Binding this site on an AsnC family transcriptional regulator from Actinomycetota means dealing with a surface of mixed chemistry. Glutamates, arginines and a lysine lie among small nonpolar patches and exposed backbone, and an antibody must compensate each polar group it covers for the water it displaces.

The target sequence is: MIKAYILVQTEVGAAGQVTETVRSLPGVRSAEIVAGPYDAIVVAEAPTVQSLGREVIAAVQEVPRITRTTTCTVVEF

The starting antibody Fv is: VH: QVQLVQSGAEVKKPGSSVKVSCKASGYGFEYRAIHWVRQAPGQGLEWMGEILPAIDRTDYNQRFKGRVTITADESTSTAYMELSSLRSEDTAVYYCARGSGETPRALAIWGQGTLVTVSS VL: DIVMTQTPLSLSVTPGQPASISCRSSQSLVAVDGISQLHWYLQKPGQSPQLLIYEASKRASGVPDRFSGSGSGTDFTLKISRVEAEDVGVYYCMQSLSFPITFGQGTKLEIK

A model of the two together, with the target as the first chain:
């Protein structure tokens, strides 16, 4: 399993609606509203890097009122 | 206070289709997945699929091989499940269900069920 | 598909006695955050299923504390410390880690 953090920026006032929708997506473990340069942090999982991109990240990016996403894949040594 | 209210029981002939409705009350219809689960008489629970209305995303159990179609109407806060090419084995109670804010992955809220009887 | 296997399939219990139901999955249900995606439901006669336990061990709102869940990975247990007449029905485990969502076969609880 691949683990990733998706850092999300939203339209003003949209973080609640965005995180509720994102939490319903397959491959999303959690979505939390945060204070700082981003409005939410999403924990995501997928079997492969390809499915992370094509299935999970793509679905997150379809959520209305998201303005930017930045994906950080977890590395293990 | 969140409720899911389903349409009434139906009797159908083999080869026909049925469309069951699920009206949600309360906030957040478009932001939470509505799942469909069926139960044949005396049998266990079988997941059929889900829809996330905000992005019109559906996921289906491949066991139904394209016979199931799940849709949603945000203006009426209503989800629909249509099952085509009905067989006697499709006789079941059909439930809609969804998660809550605390339990988005668990099915915390269930409709009352809709009995569909397929007989000649 | 992840296969969910419950044991026993039927259980007859004297009121006030404990009951225990096992659920085993064909694959680990642990998500990347370490939380098992395993949930328990009770379907009372003539009713819709109701959520009892989510994420293996967390009680749903309004569920009595005589119900508890334990386990991680592939092996899970639902326990009722003192069975009451209102606990009669069929108990199901469900996994939500991957699609299709799958249920155990059910465990029918009856009162002696």
């Amino acid at each position: 399993m691949i683990k990733a953090y998706i850092l999300v920026q939203t339209e003003v006032g949209a973080a609640g609606q965005v995180t509720e929708t994102v939490r319903s997506l397959p491959g999303v473990r959690s979505a939390e509203i945060v204070a700082g340069p981003y409005d939410a942090i999403v924990v995501a999982e997928a079997p492969t890097v390809q499915s992370l991109g094509r299935e999970v990240i793509a679905a997150v990016q379809e959520v209305p009122r998201i303005t930017r996403t930045t994906t950080c894949t977890v590395v293990e040594f | 206070q969140v409720q899911l209210v389903q349409s009434g029981a139906e009797v159908k002939k083999p080869g026909s289709s049925v469309k069951v409705s699920c009206k949600a009350s309360g906030y957040g219809f478009e932001y939470r997945a509505i799942h469909w689960v069926r139960q044949a008489p005396g049998q266990g629970l079988e997941w059929m699929g889900e829809i996330l209305p905000a992005i019109d995303r559906t996921d289906y159990n491949q066991r139904f091989k394209g016979r199931v179609t799940i849709t949603a109407d945000e203006s009426t806060s209503t989800a629909y499940m249509e099952l085509s090419s009905l067989r006697s084995e499709d006789t079941a109670v059909y439930y809609c269900a969804r998660g809550s804010g605390e339990t988005p992955r668990a099915l915390a809220i269930w409709g009352q069920g809709t009995l569909v009887t397929v007989s000649s | 598909d992840i296969v969910m296997t419950q044991t026993p399939l039927s259980l007859s219990v004297t009121p006030g006695q404990p009951a225990s139901i096992s659920c085993r999955s064909s694959q680990s249900l642990v998500a990347v955050d370490g939380i098992s995606q395993l949930h328990w439901y009770l379907q009372k006669p003539g009713q819709s299923p109701q959520l009892l336990i989510y994420e293996a061990s967390k009680r749903a709102s309004g569920v009595p504390d005589r119900f508890s869940g334990s386990g991680s990975g592939t092996d899970f247990t639902l326990k009722i410390s003192r069975v009451e007449a209102e606990d009669v029905g069929v108990y199901y485990c469900m996994q939500s880690l991957s699609f299709p969502i799958t249920f155990g076969q059910g465990t029918k609880l009856e009162i002696k």

HC and LC mark the binder's heavy and light chains, each numbered sequentially rather than by an antibody scheme. All structures and outcomes here are computed predictions, and measured binding could differ. Each mutant is made from, and compared with, the best design so far, called the reference.

## Mutant 1: LC position 32

LC p.Val32Ser is predicted to render the binder far less potent at binding the target. In the reference, this CDR-L1 valine rests against target Lys3 and Glu45, both on strands, while its backbone hydrogen-bonds to Glu45. With serine, the model finds no reliable placement for the antibody. Lost nonpolar contact with the stems of those charged side chains is a plausible cause.

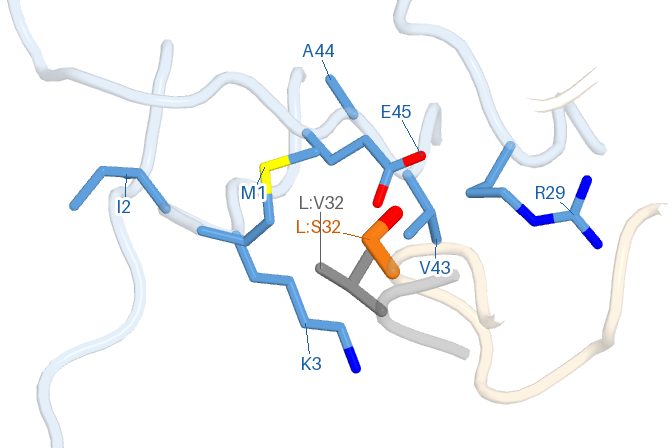
LC p.Val32Ser is overlaid on the reference pose, with the old side chain gray, the new one orange, and target residues including Lys3 and Glu45 blue. These views use one predicted model apiece and draw its polar contacts as dashes; a bond that most other predictions lack is treated as absent in the text.

## Mutant 2: LC position 32

With LC p.Val32Trp, affinity for the target is expected to decrease sharply. Valine's fit against target Lys3 and Glu45 again gives way to an uncertain complex. Tryptophan offers plenty of nonpolar surface, so the result suggests that size and shape matter here too.

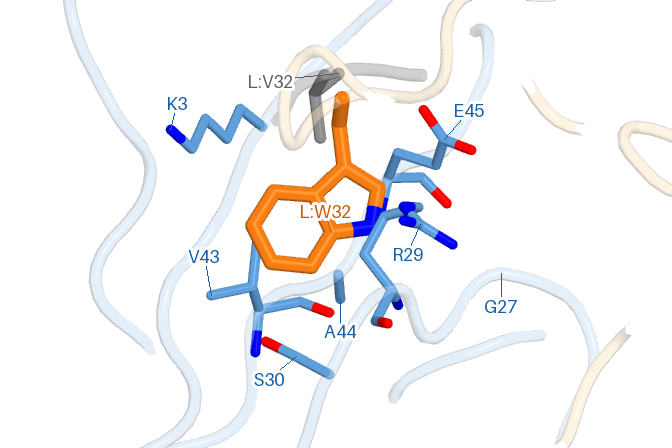
LC p.Val32Trp is overlaid on the reference pose beside target Lys3, Arg29 and Glu45.

## Mutant 3: HC position 105 and LC position 32

Think of HC p.Arg105Gln + LC p.Val32Ser as a large downgrade to predicted binding. HC Arg105, in CDR-H3, hydrogen-bonds to the backbone of target Leu25 in the reference, but the mutant's placement is too doubtful to assign contacts to either new residue. Because the serine alone already does comparable harm, we cannot judge the glutamine.

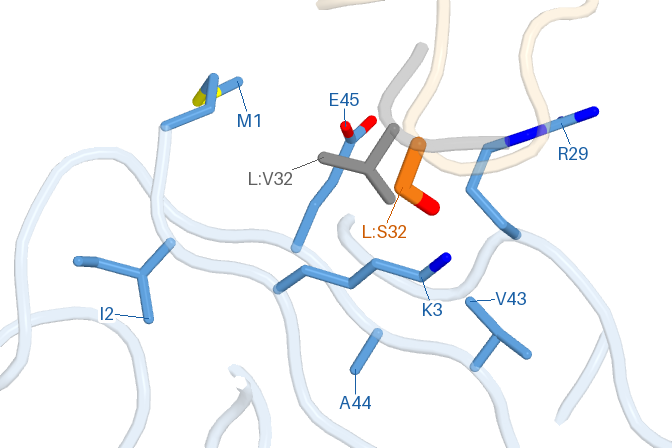
The LC p.Val32Ser half of the pair is overlaid on the reference pose near target Lys3 and Glu45.

## Mutant 4: LC position 99

LC p.Phe99Tyr is expected to leave the binder holding the target about as tightly. Either ring at this CDR-L3 position lies against target Pro26, a common pairing of aromatic face and proline. The hydroxyl gains no partner, and HC Arg105 loses its hydrogen bond to target Leu25 at no evident net cost. Phenylalanine stays.

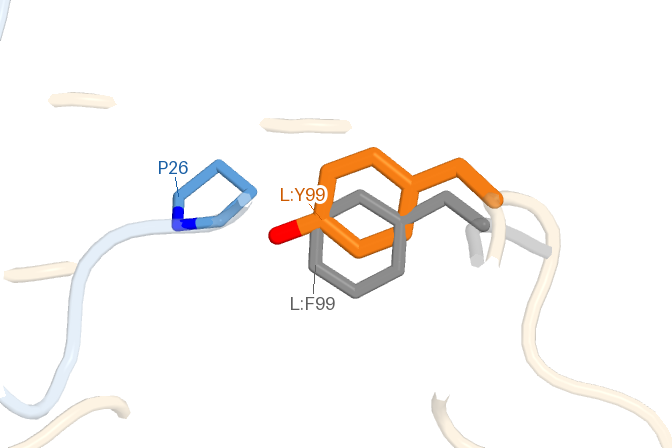
LC p.Phe99Tyr is shown with target Pro26.

## Mutant 5: HC position 105

In the prediction, HC p.Arg105Tyr renders the binder no more or less sticky toward the target. Arginine bonds to the backbone of target Leu25 but brings a positive charge close to target Arg29. Tyrosine gives up both features and leans on target Ser24, so gains and losses may roughly cancel. The starting design remains the reference.

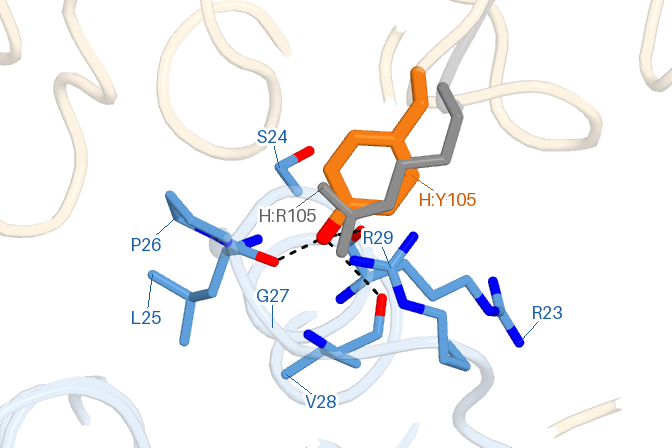
HC p.Arg105Tyr is shown with the target stretch from Arg23 to Arg29.

## Mutant 6: HC position 105

For HC p.Arg105His, the model expects binding to rise. In place of arginine's bond to target Leu25, histidine hydrogen-bonds to the backbone of target Arg23 and Val28 and sits against Ser24. Its compact, mostly neutral ring can both donate and accept hydrogen bonds. It probably relieves the repulsion from target Arg29 while satisfying backbone groups that tyrosine does not engage. This mutant becomes the reference.

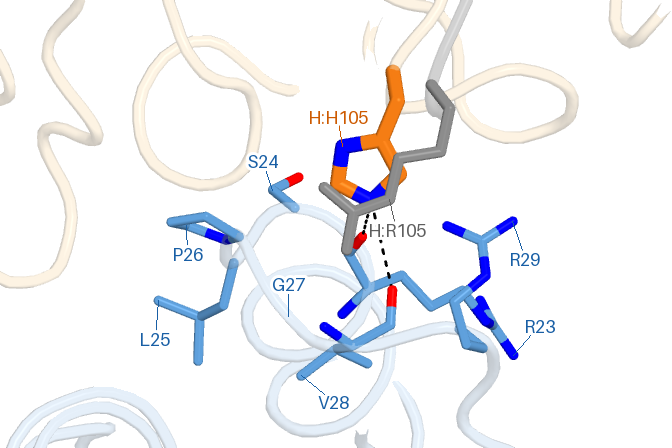
HC p.Arg105His is shown with target Arg23, Ser24, Leu25, Val28 and Arg29.

## Mutant 7: LC position 32

On the new reference, LC p.Val32Ser renders the binder less potent in the model. This time the complex is interpretable: serine keeps valine's contacts with target Lys3 and Glu45 and adds a hydrogen bond to Glu45, while HC His105 loses its bond to target Val28. An added hydrogen bond need not pay, since both partners must give up water to form it. Valine stays.

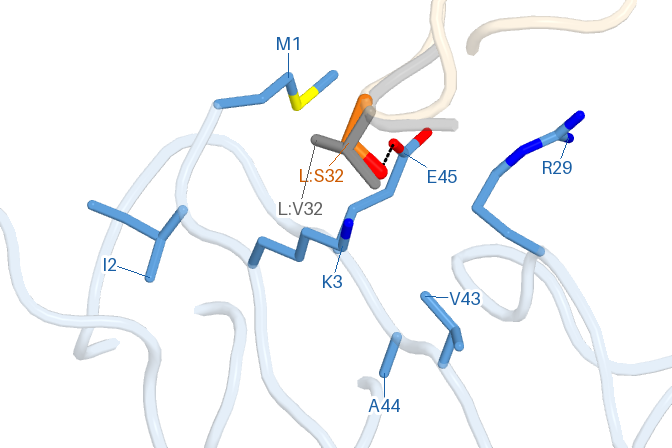
LC p.Val32Ser is shown with target Met1, Lys3 and Glu45.

## Mutant 8: HC position 33

In the event of HC p.Ala33Asp, predicted affinity decreases steeply. This CDR-H1 alanine only grazes target Ser24, and the aspartate mutant has no dependable bound arrangement. A residue with little contact can still occupy a sensitive spot, perhaps one with too little room or water for a carboxylate.

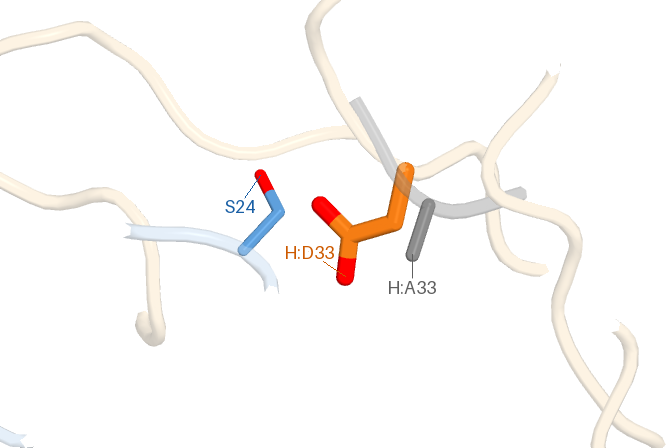
HC p.Ala33Asp is shown with target Ser24.

## Mutant 9: HC position 27

Think of HC p.Tyr27Arg as a neutral mutation for modelled binding. In the current reference, this CDR-H1 tyrosine touches and hydrogen-bonds to target Glu20. Arginine could in principle pair with that acid, yet it makes no lasting target contact. The tyrosine's interactions therefore seem dispensable, and the reference is unchanged.

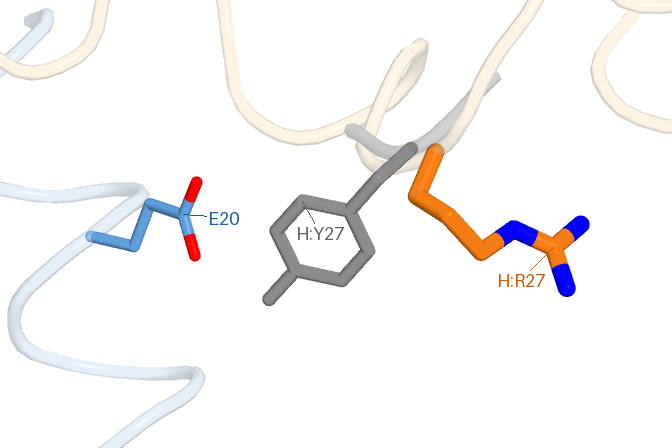
HC p.Tyr27Arg is shown with target Glu20.

## Mutant 10: HC positions 31 and 32

HC p.Tyr31Thr + HC p.Arg32Tyr is predicted to leave the binder gripping the target more tightly. Both CDR-H1 residues face a target helix. At HC 31, threonine gives up tyrosine's contacts with target Gln17, touches Thr21, and preserves the Glu20 contact and the backbone hydrogen bond to Ser24. At HC 32, a salt bridge to target Glu20 becomes a hydrogen bond with packing.

Elsewhere, HC Ile55 reaches target Ala59, and HC Tyr27 lets go of target Glu20. A closer fit along the helix may outweigh the salt bridge, though this mutant alone cannot divide the credit. Both mutations enter the reference.

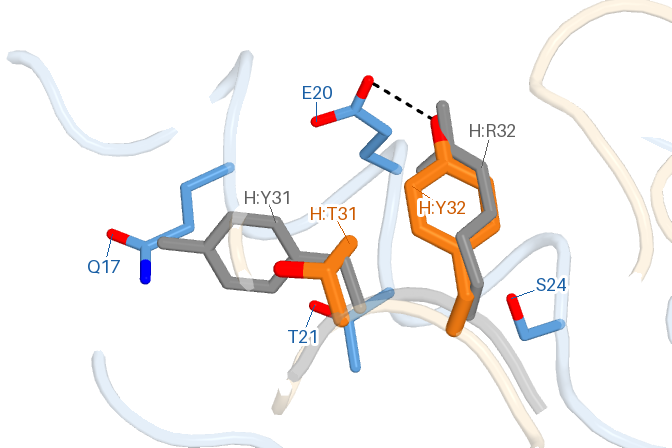
HC p.Tyr31Thr + HC p.Arg32Tyr is shown with target Gln17, Glu20, Thr21 and Ser24.

## Mutant 11: LC position 31

As modelled, LC p.Ala31Glu renders the binder far less sticky toward the target. Alanine lies against target Arg29, but putting an opposite charge there leaves no credible complex. LC Asp33 already pairs with that arginine, so a longer acid may crowd the site or repel its own neighbour.

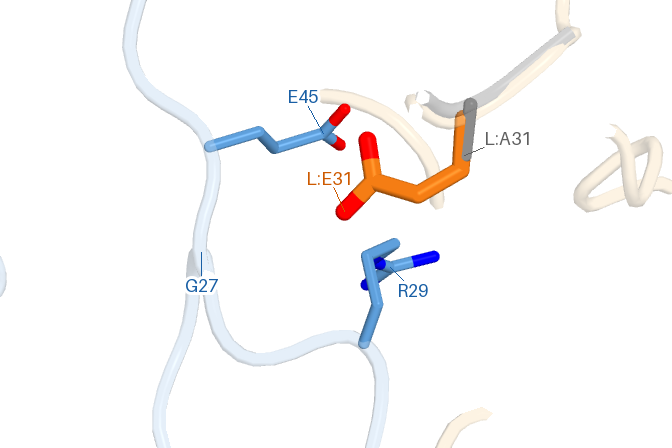
LC p.Ala31Glu is overlaid on the reference pose near target Gly27, Arg29 and Glu45.

## Mutant 12: LC position 32

For LC p.Val32Gln, the model expects binding to fall a long way. Glutamine retains the contacts with target Lys3 and Glu45, and also touches Met1 and bonds to its backbone. Across the interface, however, HC Thr31 loses its packing against target Glu20 and Thr21. Accommodating the longer side chain may shift the whole antibody, so valine stays.

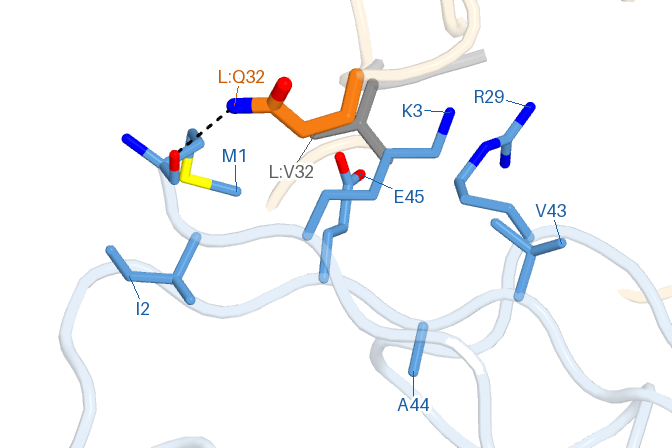
LC p.Val32Gln is shown with target Met1, Lys3 and Glu45.

## Mutant 13: LC position 97

LC p.Leu97His is predicted to render the binder more potent. This CDR-L3 residue is peripheral in both forms, with leucine brushing target Glu45 and histidine brushing Met1. Those contacts do not explain the gain, although a new hydrogen bond from HC His105 to the backbone of target Leu25 suggests an indirect effect. The mutation is carried forward.

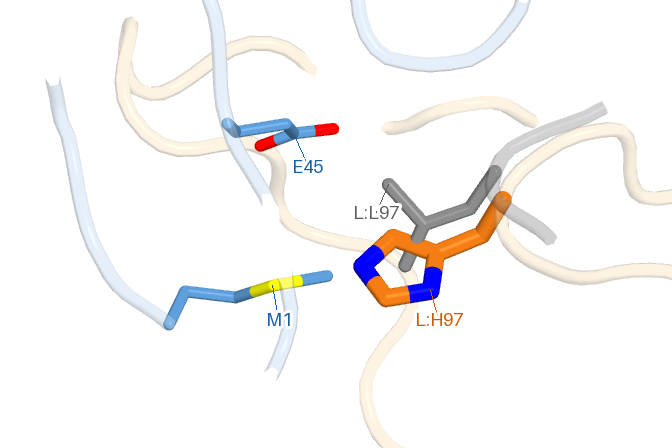
LC p.Leu97His is shown with target Met1 and Glu45.

## Mutant 14: HC position 57

With HC p.Arg57Lys, affinity is expected to stay put. The CDR-H2 arginine rests on target Pro26 and hydrogen-bonds to the backbone of target Glu55, whereas lysine contacts target Ala59. Either long, positive side chain appears acceptable, and the reference keeps arginine.

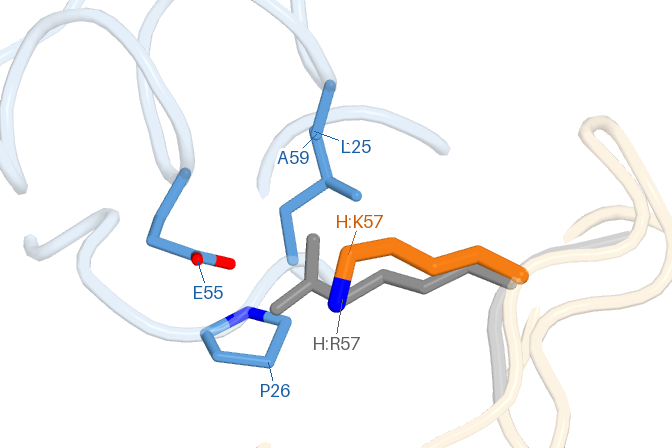
HC p.Arg57Lys is shown with target Leu25, Pro26, Glu55 and Ala59.

## Mutant 15: HC position 104 and LC position 99

Think of HC p.Pro104Glu + LC p.Phe99Ile as a severe downgrade to computed binding. In the reference, HC Pro104 meets target Arg23 and LC Phe99 covers target Pro26, but the mutant cannot be placed with confidence. Losing proline may loosen CDR-H3, and isoleucine lacks a flat aromatic face. Either mutation, or both, could be responsible, and neither is kept.

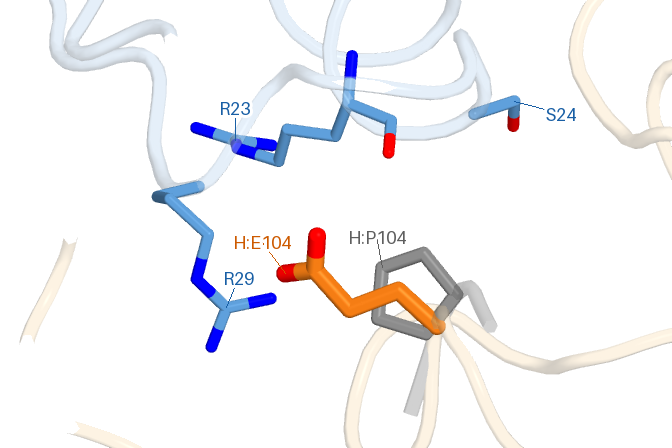
The HC p.Pro104Glu half of the pair is overlaid on the reference pose near target Arg23, Ser24 and Arg29.

## Mutant 16: HC position 55

HC p.Ile55Val is expected to leave the binder attached less tightly. This CDR-H2 isoleucine spans target Ala59, Glu62 and Val63 at the end of a helix. Valine, one carbon smaller, still touches Glu62 and Val63 but misses Ala59. Reduced nonpolar coverage is the likely cost, and isoleucine stays.

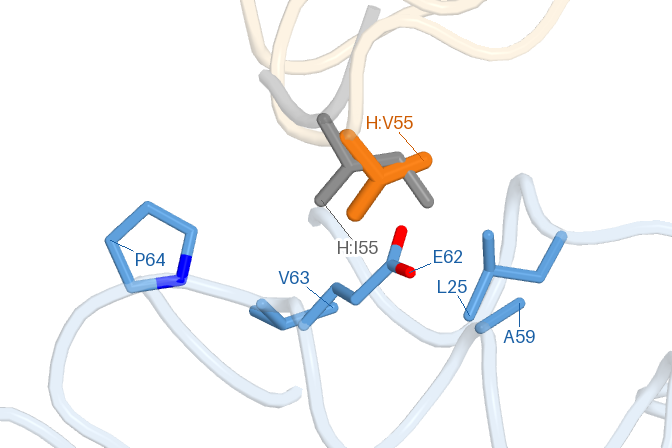
HC p.Ile55Val is shown with target Ala59, Glu62 and Val63.

## Mutant 17: HC position 31

In the model, HC p.Thr31Tyr renders the binder about as sticky as before. The restored tyrosine regains its hydrogen bond and packing with target Gln17 but leaves Thr21. Meanwhile, HC Ile55 loses target Ala59, and HC His105 loses its bond to target Leu25, so neither contact seems decisive alone. Because this reversal changes little, HC Tyr32 probably accounts for the gain in mutant 10, although LC His97 is now also present. Threonine stays.

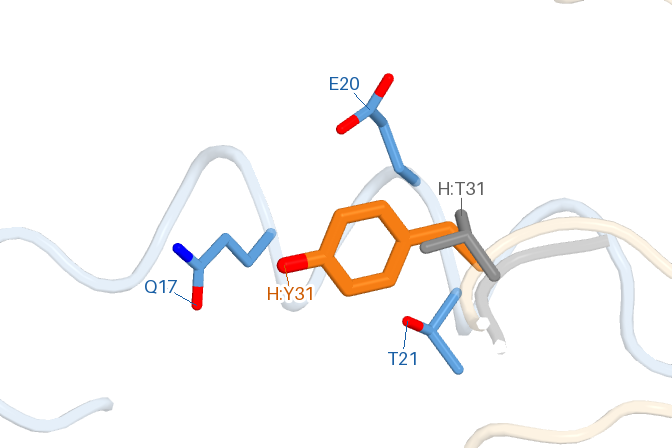
HC p.Thr31Tyr is shown with target Gln17, Glu20 and Thr21.

## What the predictions favor

The best design of the series is mutant 13, which carries HC p.Tyr31Thr + HC p.Arg32Tyr + HC p.Arg105His + LC p.Leu97His. Its interface is modelled with confidence, and its predicted binding is far better than that of the start.

Its sequence is: VH: QVQLVQSGAEVKKPGSSVKVSCKASGYGFETYAIHWVRQAPGQGLEWMGEILPAIDRTDYNQRFKGRVTITADESTSTAYMELSSLRSEDTAVYYCARGSGETPHALAIWGQGTLVTVSS VL: DIVMTQTPLSLSVTPGQPASISCRSSQSLVAVDGISQLHWYLQKPGQSPQLLIYEASKRASGVPDRFSGSGSGTDFTLKISRVEAEDVGVYYCMQSHSFPITFGQGTKLEIK

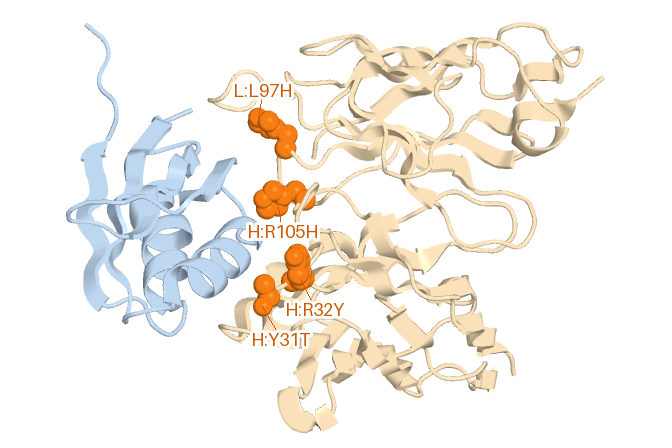
The whole final complex shows the target in pale blue, the binder in pale orange, and the side chains that differ from the start as orange spheres.

On the heavy chain, the predictions favor histidine at HC 105, where a compact polar ring engages the backbone of target Arg23, Leu25 and Val28. Target Glu20 appears best served by tyrosine at HC 32, with either threonine or tyrosine at HC 31. Aliphatic side chains cover the nearby patches: HC Leu52 lies on target Ser24 and Leu25, and HC 55 prefers isoleucine to the shorter valine. HC 57 accepts arginine or lysine.

On the light chain, the favored design surrounds target Arg29 with the small LC Ala31, a hydrogen bond from LC Gln37, and salt bridges from LC Asp33 and LC Glu55. It sets a compact, nonpolar valine at LC 32 against target Met1, Lys3 and Glu45, and an aromatic ring at LC 99 against target Pro26. Histidine is preferred to leucine at LC 97, possibly for indirect reasons.

The predictions argue against acids in place of the alanines at HC 33 and LC 31, polar or bulky replacements for LC Val32, and replacing HC Pro104 and LC Phe99 together with glutamate and isoleucine. Overall, they favor side chains that fit this surface closely over ones that merely add a charge or a hydrogen bond.